# Designing a minibinder against a Plasmodiidae PITH domain-containing protein

The target is a PITH domain-containing protein from Plasmodiidae.

Target sequence: MPISHHEGCGCKHADEVLRGGEFLLRYMDVEKVTALNEQVPGSCKKILKRYDDRLSPANCESDADHELIINIPFTSPCKIVSLFLIGGEEGSYPKKVKIYANREDIDFENVHDFKCVQELDLSEDYHAAVEYPLKVTSLFNVTHLTLYFCENYGAETTKIFYIGLKGVGTNYTRKAVEAVYEASPNLSDHKVKGAASKMNFSFDAF

Starting binder: GLEAEIAFLRMIIARLRALNKRTVKSVKAAKEAGDERAAEVYEKMKRKVIKIIYILEQRLEEVEEELRRQQQ

The predicted pose of the binder on its target:
């Protein structure tokens, strides 16, 4: 049965939902993607690729040990239905990921204090051929997604080449969404200034 | 100035990354020795160091972006 209903936007949208939705890269605020424990600053932004570019060599590797937290903010709320991933070889592939939604405060000190939305056991898939279904009832209105990569296949560090998400984005006016993100409290200015003024004591103690 | 702050942040972040590597080795050594109390102490230190690195890297990105805006 041919899908010749491309003339209707609603038909295309319905077909995408039936097939697991559209890739959500256009709804990700890639410039604001961050990671905790990344070895090369900013490398986490480089693994949010178009599906056609998923095999490119850019990657994010953890620093010193295997754990990695990646924070993905969206420019508008999204319904997220599935995950694709390409990890590294020789045991650097992530084995388990814990998923959190709509929290901006997750770090290694508190991650175990929150219930994750979902936990996935990941297979060593080097082509992003496996589509991991996600718990849509908990991921229907996501503005911020946190991925905690807590285990790998035995290497000292974890390496990720590609993260893909499928789902359905919302088409708010771009200015309203941007205003919400930019109006968020700037607590990092206070924390960074306080941390900088105290760093010499903390470094000496360590 | 902004360039001085960038140089300072980069230096401190580099020292913290070296500390993180040493702390991770201490966690591993404590676990191999079966000393779970020492492993927990080093694990808590590792978590603190990673959090501080993250905060400083966010500040570094902000300062670098501001410098680029001033140079346009």
């Amino acid at each position: 049965m041919p899908i010749s209903h491309h003339e209707g936007c609603g038909c295309k949208h319905a077909d995408e939902v039936l097939r697991g939705g559209e890739f959500l890269l256009r709804y990700m605020d890639v410039e604001k993607v961050t990671a905790l424990n990344e070895q090369v600053p900013g490398s986490c932004k480089k693994i949010l690729k178009r599906y056609d570019d998923r095999l490119s060599p850019a990657n994010c590797e953890s620093d010193a040990d295997h754990e990695l937290i990646i924070n993905i903010p969206f420019t508008s709320p999204c319904k997220i239905v599935s995950l694709f991933l390409i990890g590294g070889e020789e045991g650097s592939y992530p084995k388990k990921v814990k998923i959190y939604a709509n929290r901006e405060d997750i770090d290694f000190e508190n991650v175990h204090d929150f219930k994750c939305v979902q936990e996935l056991d990941l297979s060593e898939d080097y082509h992003a051929a496996v589509e991991y279904p996600l718990k849509v009832t908990s991921l229907f209105n996501v503005t911020h997604l946190t991925l905690y990569f807590c285990e790998n296949y035995g290497a000292e560090t974890t390496k990720i080449f590609y993260i893909g998400l499928k789902g359905v984005g919302t088409n708010y006016t771009r200015k309203a969404v941007e205003a919400v993100y930019e109006a968020s409290p700037n607590l990092s200015d206070h924390k960074v200034k306080g941390a900088a003024s105290k760093m010499n004591f903390s470094f000496d103690a360590f | 100035g902004l360039e001085a702050e960038i140089a300072f942040l980069r230096m401190i972040i580099a020292r913290l990354r070296a500390l993180n590597k040493r702390t991770v080795k201490s966690v591993k050594a404590a676990k191999e020795a079966g000393d779970e109390r020492a492993a927990e102490v080093y694990e808590k230190m590792k978590r603190k160091v990673i959090k501080i690195i993250y905060i400083l890297e966010q500040r570094l990105e902000e300062v670098e972006e501001e410098l680029r805006r001033q140079q346009q």

Every structure and outcome here is computed, and none has been measured by experiment.

## The binder's helices and the target strand

Trial 1: What happens if the binder's leucine 19 changes to phenylalanine in helix 1, and arginine 47 to leucine in helix 2?

Prediction: Computed binding goes down sharply. Leu19 has no stable target contact, whereas Arg47 rests against target Phe108. The variant cannot be placed reliably, and neither change can be blamed alone. The starting design remains the current lead.

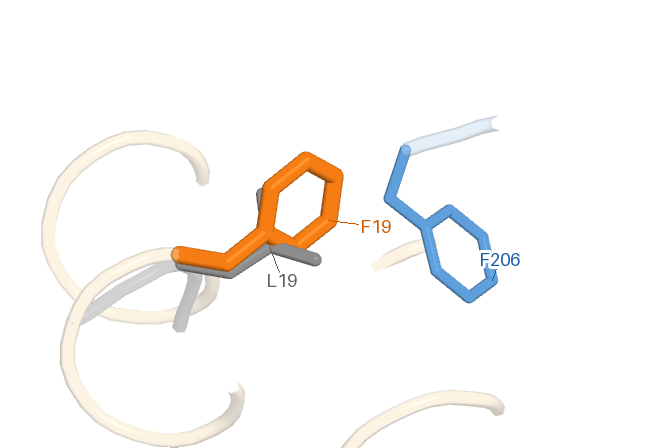
Leucine 19 to phenylalanine, overlaid on the earlier pose near target Phe206, with the old side chain gray, the new one orange and target residues blue. Dashes in these pictures mark polar contacts in a single prediction; the text counts only contacts that most of the models share.

Trial 2: What about tyrosine 54 to phenylalanine, in helix 2?

Prediction: Computed binding falls far below the current lead's. Tyr54 lies against the target strand at Thr34, Ala35 and Leu36, and hydrogen-bonds to Thr34. Phenylalanine keeps the ring without the hydroxyl, but no dependable pose emerges to show whether that loss is responsible.

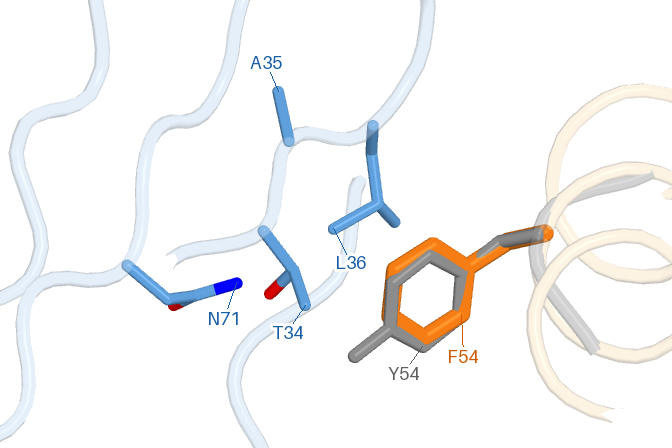
Tyrosine 54 to phenylalanine, overlaid on the earlier pose beside target Thr34, Ala35, Leu36 and Asn71.

Trial 3: How does isoleucine 52 to glycine, in the same helix, fare?

Prediction: There is a large drop in computed binding. Ile52 has no lasting target partner, and the variant's placement is uncertain. Contacts do not explain the drop, though flexible glycine may destabilize the helix.

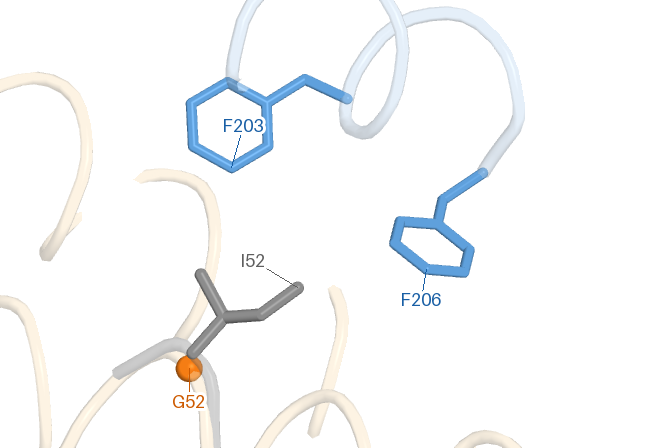
Isoleucine 52 to glycine, overlaid on the earlier pose near target Phe203 and Phe206.

Trial 4: And if tyrosine 54 changes to isoleucine?

Prediction: Computed binding goes down steeply, with no trustworthy pose. Isoleucine is hydrophobic but short and branched, so it may be unable to cover target Thr34, Ala35 and Leu36 as a flat ring does.

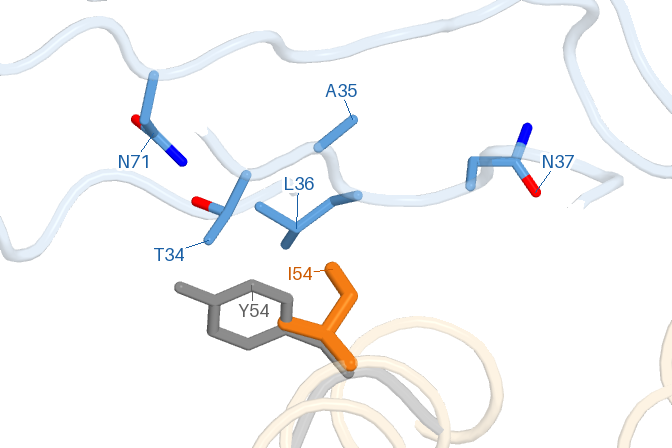
Tyrosine 54 to isoleucine, overlaid on the earlier pose beside target Thr34, Ala35, Leu36 and Asn37.

Trial 5: What does the neighboring change, isoleucine 55 to glutamate, do?

Prediction: It sends computed binding far down, so the starting design is still the current lead. Ile55 only grazes target Ala195, and the variant has no reliable placement. Glutamate puts a charge where a nonpolar group was, but so slight a contact explains little.

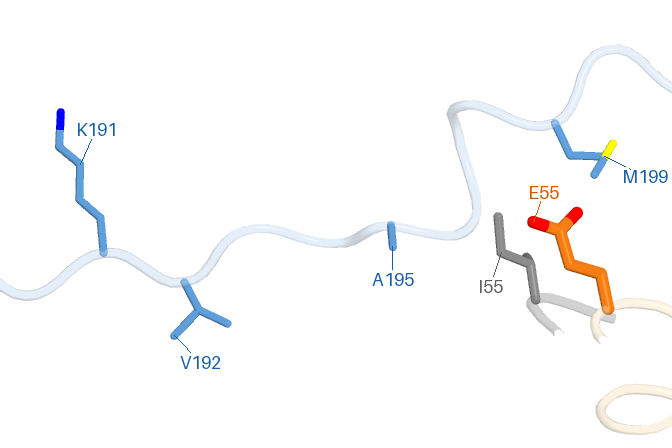
Isoleucine 55 to glutamate, with target Lys191, Val192, Ala195 and Met199.

## Helix 2 along the acidic loops and the strand

Trial 6: What follows from changing glutamate 43 to lysine, in helix 2?

Prediction: Computed binding goes up, and this variant becomes the current lead. Glu43 sits near target Glu67, putting two negative charges together. Lys43 makes no steady contact, so the benefit probably includes relief of that repulsion. Elsewhere, binder Lys48 gains a salt bridge to target Glu109.

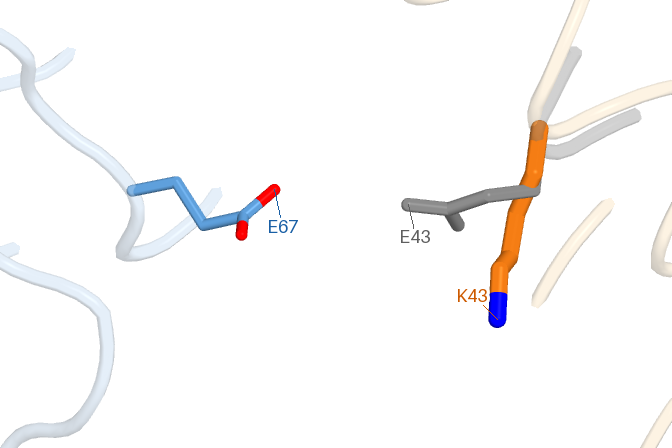
Glutamate 43 to lysine, with target Glu67.

Trial 7: With Lys43 carried forward, what does lysine 48 to histidine do?

Prediction: Computed binding stays about level, and the change is not kept. The salt bridge to target Glu109 gives way to a faint touch from histidine, which is mostly uncharged at neutral pH. This suggests that the bridge contributes little on its own.

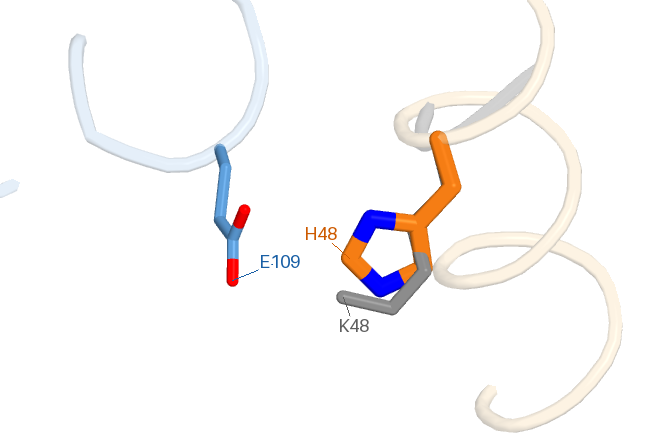
Lysine 48 to histidine, with target Glu109.

Trial 8: How does tyrosine 54 to phenylalanine fare in the current lead?

Prediction: Computed binding rises, and Phe54 joins Lys43 in the current lead. The ring still lies against target Thr34, Ala35 and Leu36, without the hydrogen bond to Thr34. Packing therefore seems to matter more than the hydroxyl.

The same change did much worse in trial 2, where the only sequence difference was Glu43. Perhaps removing that repulsion steadies the interface enough for the more hydrophobic ring to help. A change's effect can depend on the rest of the binder.

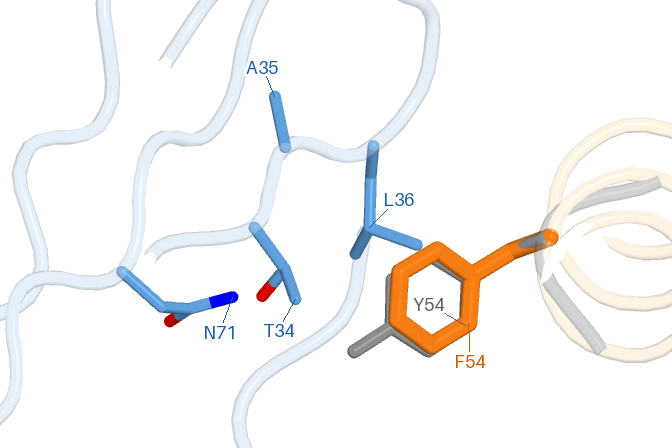
Tyrosine 54 to phenylalanine, with target Thr34, Ala35, Leu36 and Asn71.

Trial 9: What comes of pairing valine 49 to leucine with glutamate 57 to asparagine, both in helix 2?

Prediction: The pair raises computed binding, and both enter the current lead. Position 49 has no stable target contact before or after. Asn57 keeps Glu57's packing against target Pro41 while removing a negative charge near target Glu38. The binder shifts: its Asn20 picks up packing against target Ala64, and its Arg17 loses hydrogen bonds to the backbone of target Glu38 and Gln39.

Reduced repulsion is a plausible cause, as is leucine's greater preference for helices, but the trial does not separate them.

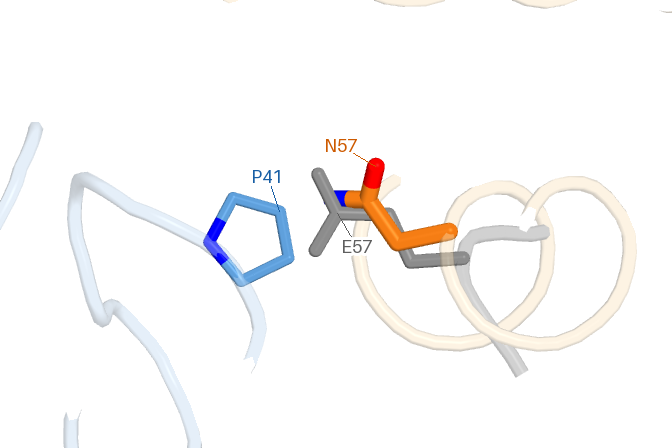
Glutamate 57 to asparagine, with target Pro41.

## The target loop around Ala64 and the binder's two helices

Trial 10: What happens when valine 24 changes to methionine, in helix 1?

Prediction: Computed binding goes down, so Val24 stays. Both side chains nestle against target Ala64 and Asp65, and the variant adds packing between binder Lys46 and target Asp65. These contacts do not explain the loss, though compact valine may suit the loop better than a long, flexible chain.

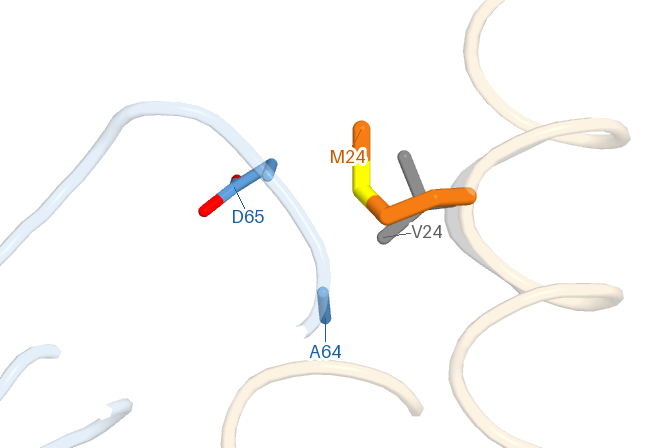
Valine 24 to methionine, with target Ala64 and Asp65.

Trial 11: What about valine 41 to alanine, in helix 2?

Prediction: Computed binding is essentially unchanged, and the current lead stands. Neither residue engages the target steadily, which may be why trimming the side chain is tolerated.

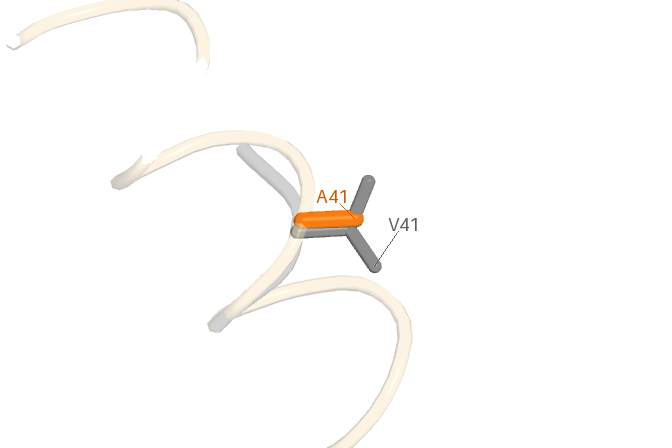
Valine 41 to alanine, with no target residue near enough to draw.

Trial 12: How do lysine 46 to histidine and phenylalanine 54 to valine fare together in helix 2?

Prediction: Computed binding drops a long way, and neither change is kept. Lys46 forms salt bridges to target Asp65 and Glu67, whereas His46 offers only a hydrogen bond to Asp65. Val54 merely brushes target Leu36, where the ring covered Thr34 through Leu36, and the binder moves. Lost charge pairing, lost packing or both could be responsible.

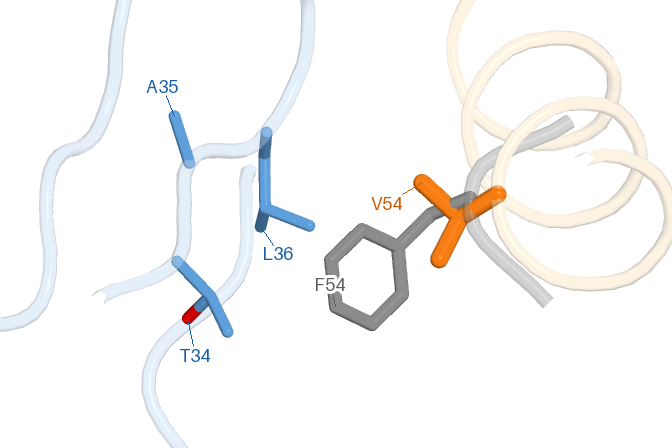
Phenylalanine 54 to valine, with target Thr34, Ala35 and Leu36.

Trial 13: What does valine 24 to arginine do?

Prediction: It takes computed binding sharply down, leaving the current lead in place. Arg24 retains contact with target Ala64 and Asp65 and adds a hydrogen bond to the Ala64 backbone. However, the binder repositions, and its Lys46 loses the salt bridge to target Glu67. As with methionine, length may be the problem, even though the charge suits an acidic loop.

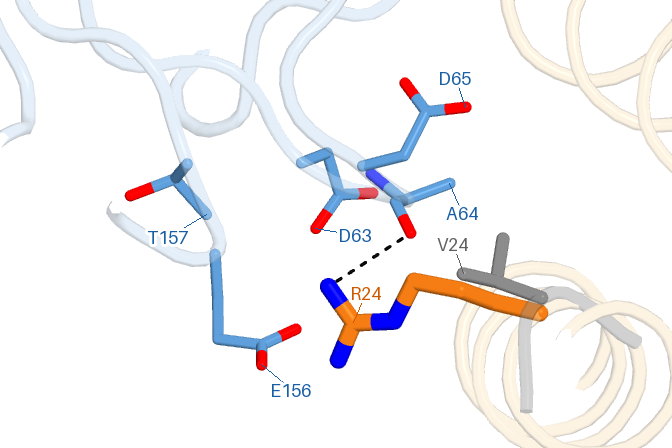
Valine 24 to arginine, with target Asp63, Ala64, Asp65, Glu156 and Thr157.

Trial 14: And if arginine 37 changes to glutamate, in helix 2?

Prediction: Computed binding holds roughly steady, and Arg37 is retained. The pose shifts, but neither side chain has a lasting target partner. Charge apparently matters less here than at position 43, beside target Glu67.

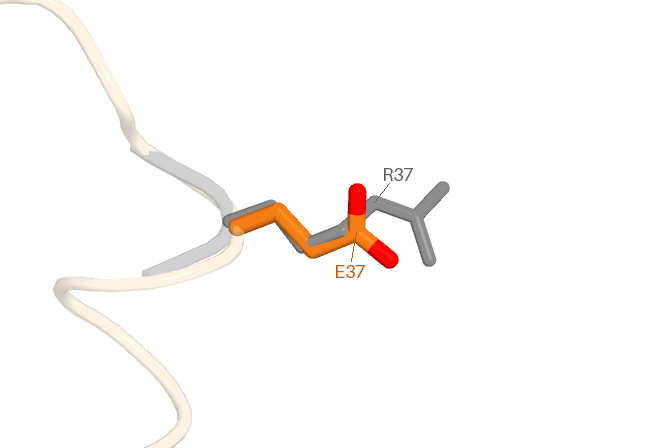
Arginine 37 to glutamate, with the old binder overlaid on the new pose and no target residue near enough to draw.

Trial 15: What comes of combining valine 24 to arginine with lysine 48 to tyrosine?

Prediction: Computed binding goes far down, and the pair is dropped. Arg24 touches target Ala64 and hydrogen-bonds to its backbone, but lacks valine's packing against Asp65. Tyr48 leans on target Glu109 in place of the salt bridge. As the pose changes, binder Lys46 gains packing against target Asp65 but again loses its bridge to Glu67. Trial 13 makes Arg24 the likely cause, while the effect of Tyr48 remains unknown.

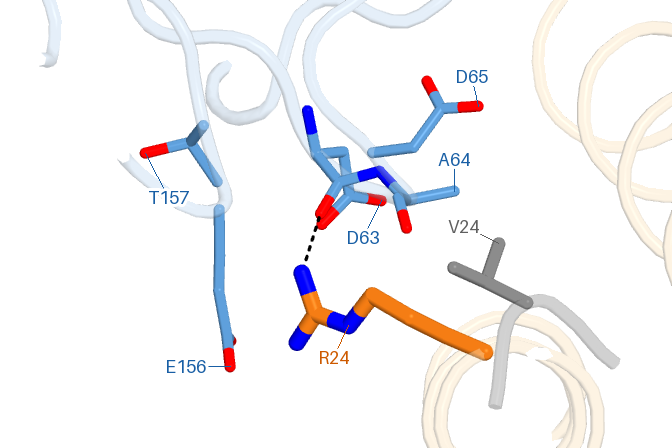
Valine 24 to arginine in the paired variant, with target Asp63, Ala64, Asp65, Glu156 and Thr157.

## The whole interface

The best design is that of trial 9, with computed binding far above the start's and a confidently predicted interface. It carries glutamate 43 to lysine, valine 49 to leucine, tyrosine 54 to phenylalanine and glutamate 57 to asparagine.

Final binder: GLEAEIAFLRMIIARLRALNKRTVKSVKAAKEAGDERAAEVYKKMKRKLIKIIFILNQRLEEVEEELRRQQQ

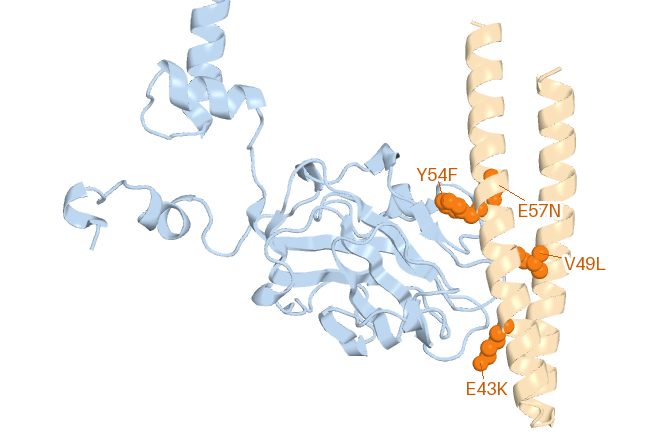
The final complex, with the target pale blue, the binder pale orange and side chains that differ from the start as orange spheres.

What does this target want from a binder? The predictions favor a hydrophobic center: an aromatic ring at binder position 54, preferably phenylalanine once Lys43 is present, against target Thr34, Ala35 and Leu36. Beside it, binder Ile50, which no trial changes, meets target Leu36, Asn37 and Phe108.

Around that center, they favor positive side chains facing the acidic loops. Binder Lys46 pairs with target Asp65 and Glu67, binder Arg17 with target Asp63, and binder Lys51 with target Asp107, while binder Arg47 rests on target Phe108 and Glu109. None of these is tested alone, and the bridge from binder Lys48 appears dispensable. Compact valine is preferred at position 24, and neutral asparagine at 57 does well alongside Leu49.

The predictions argue against negative charge next to target Glu67 and possibly Glu38. In the binder, they also disfavor long side chains at 24, small branched ones at 54 and, at least in the starting design, glycine at 52 or glutamate at 55.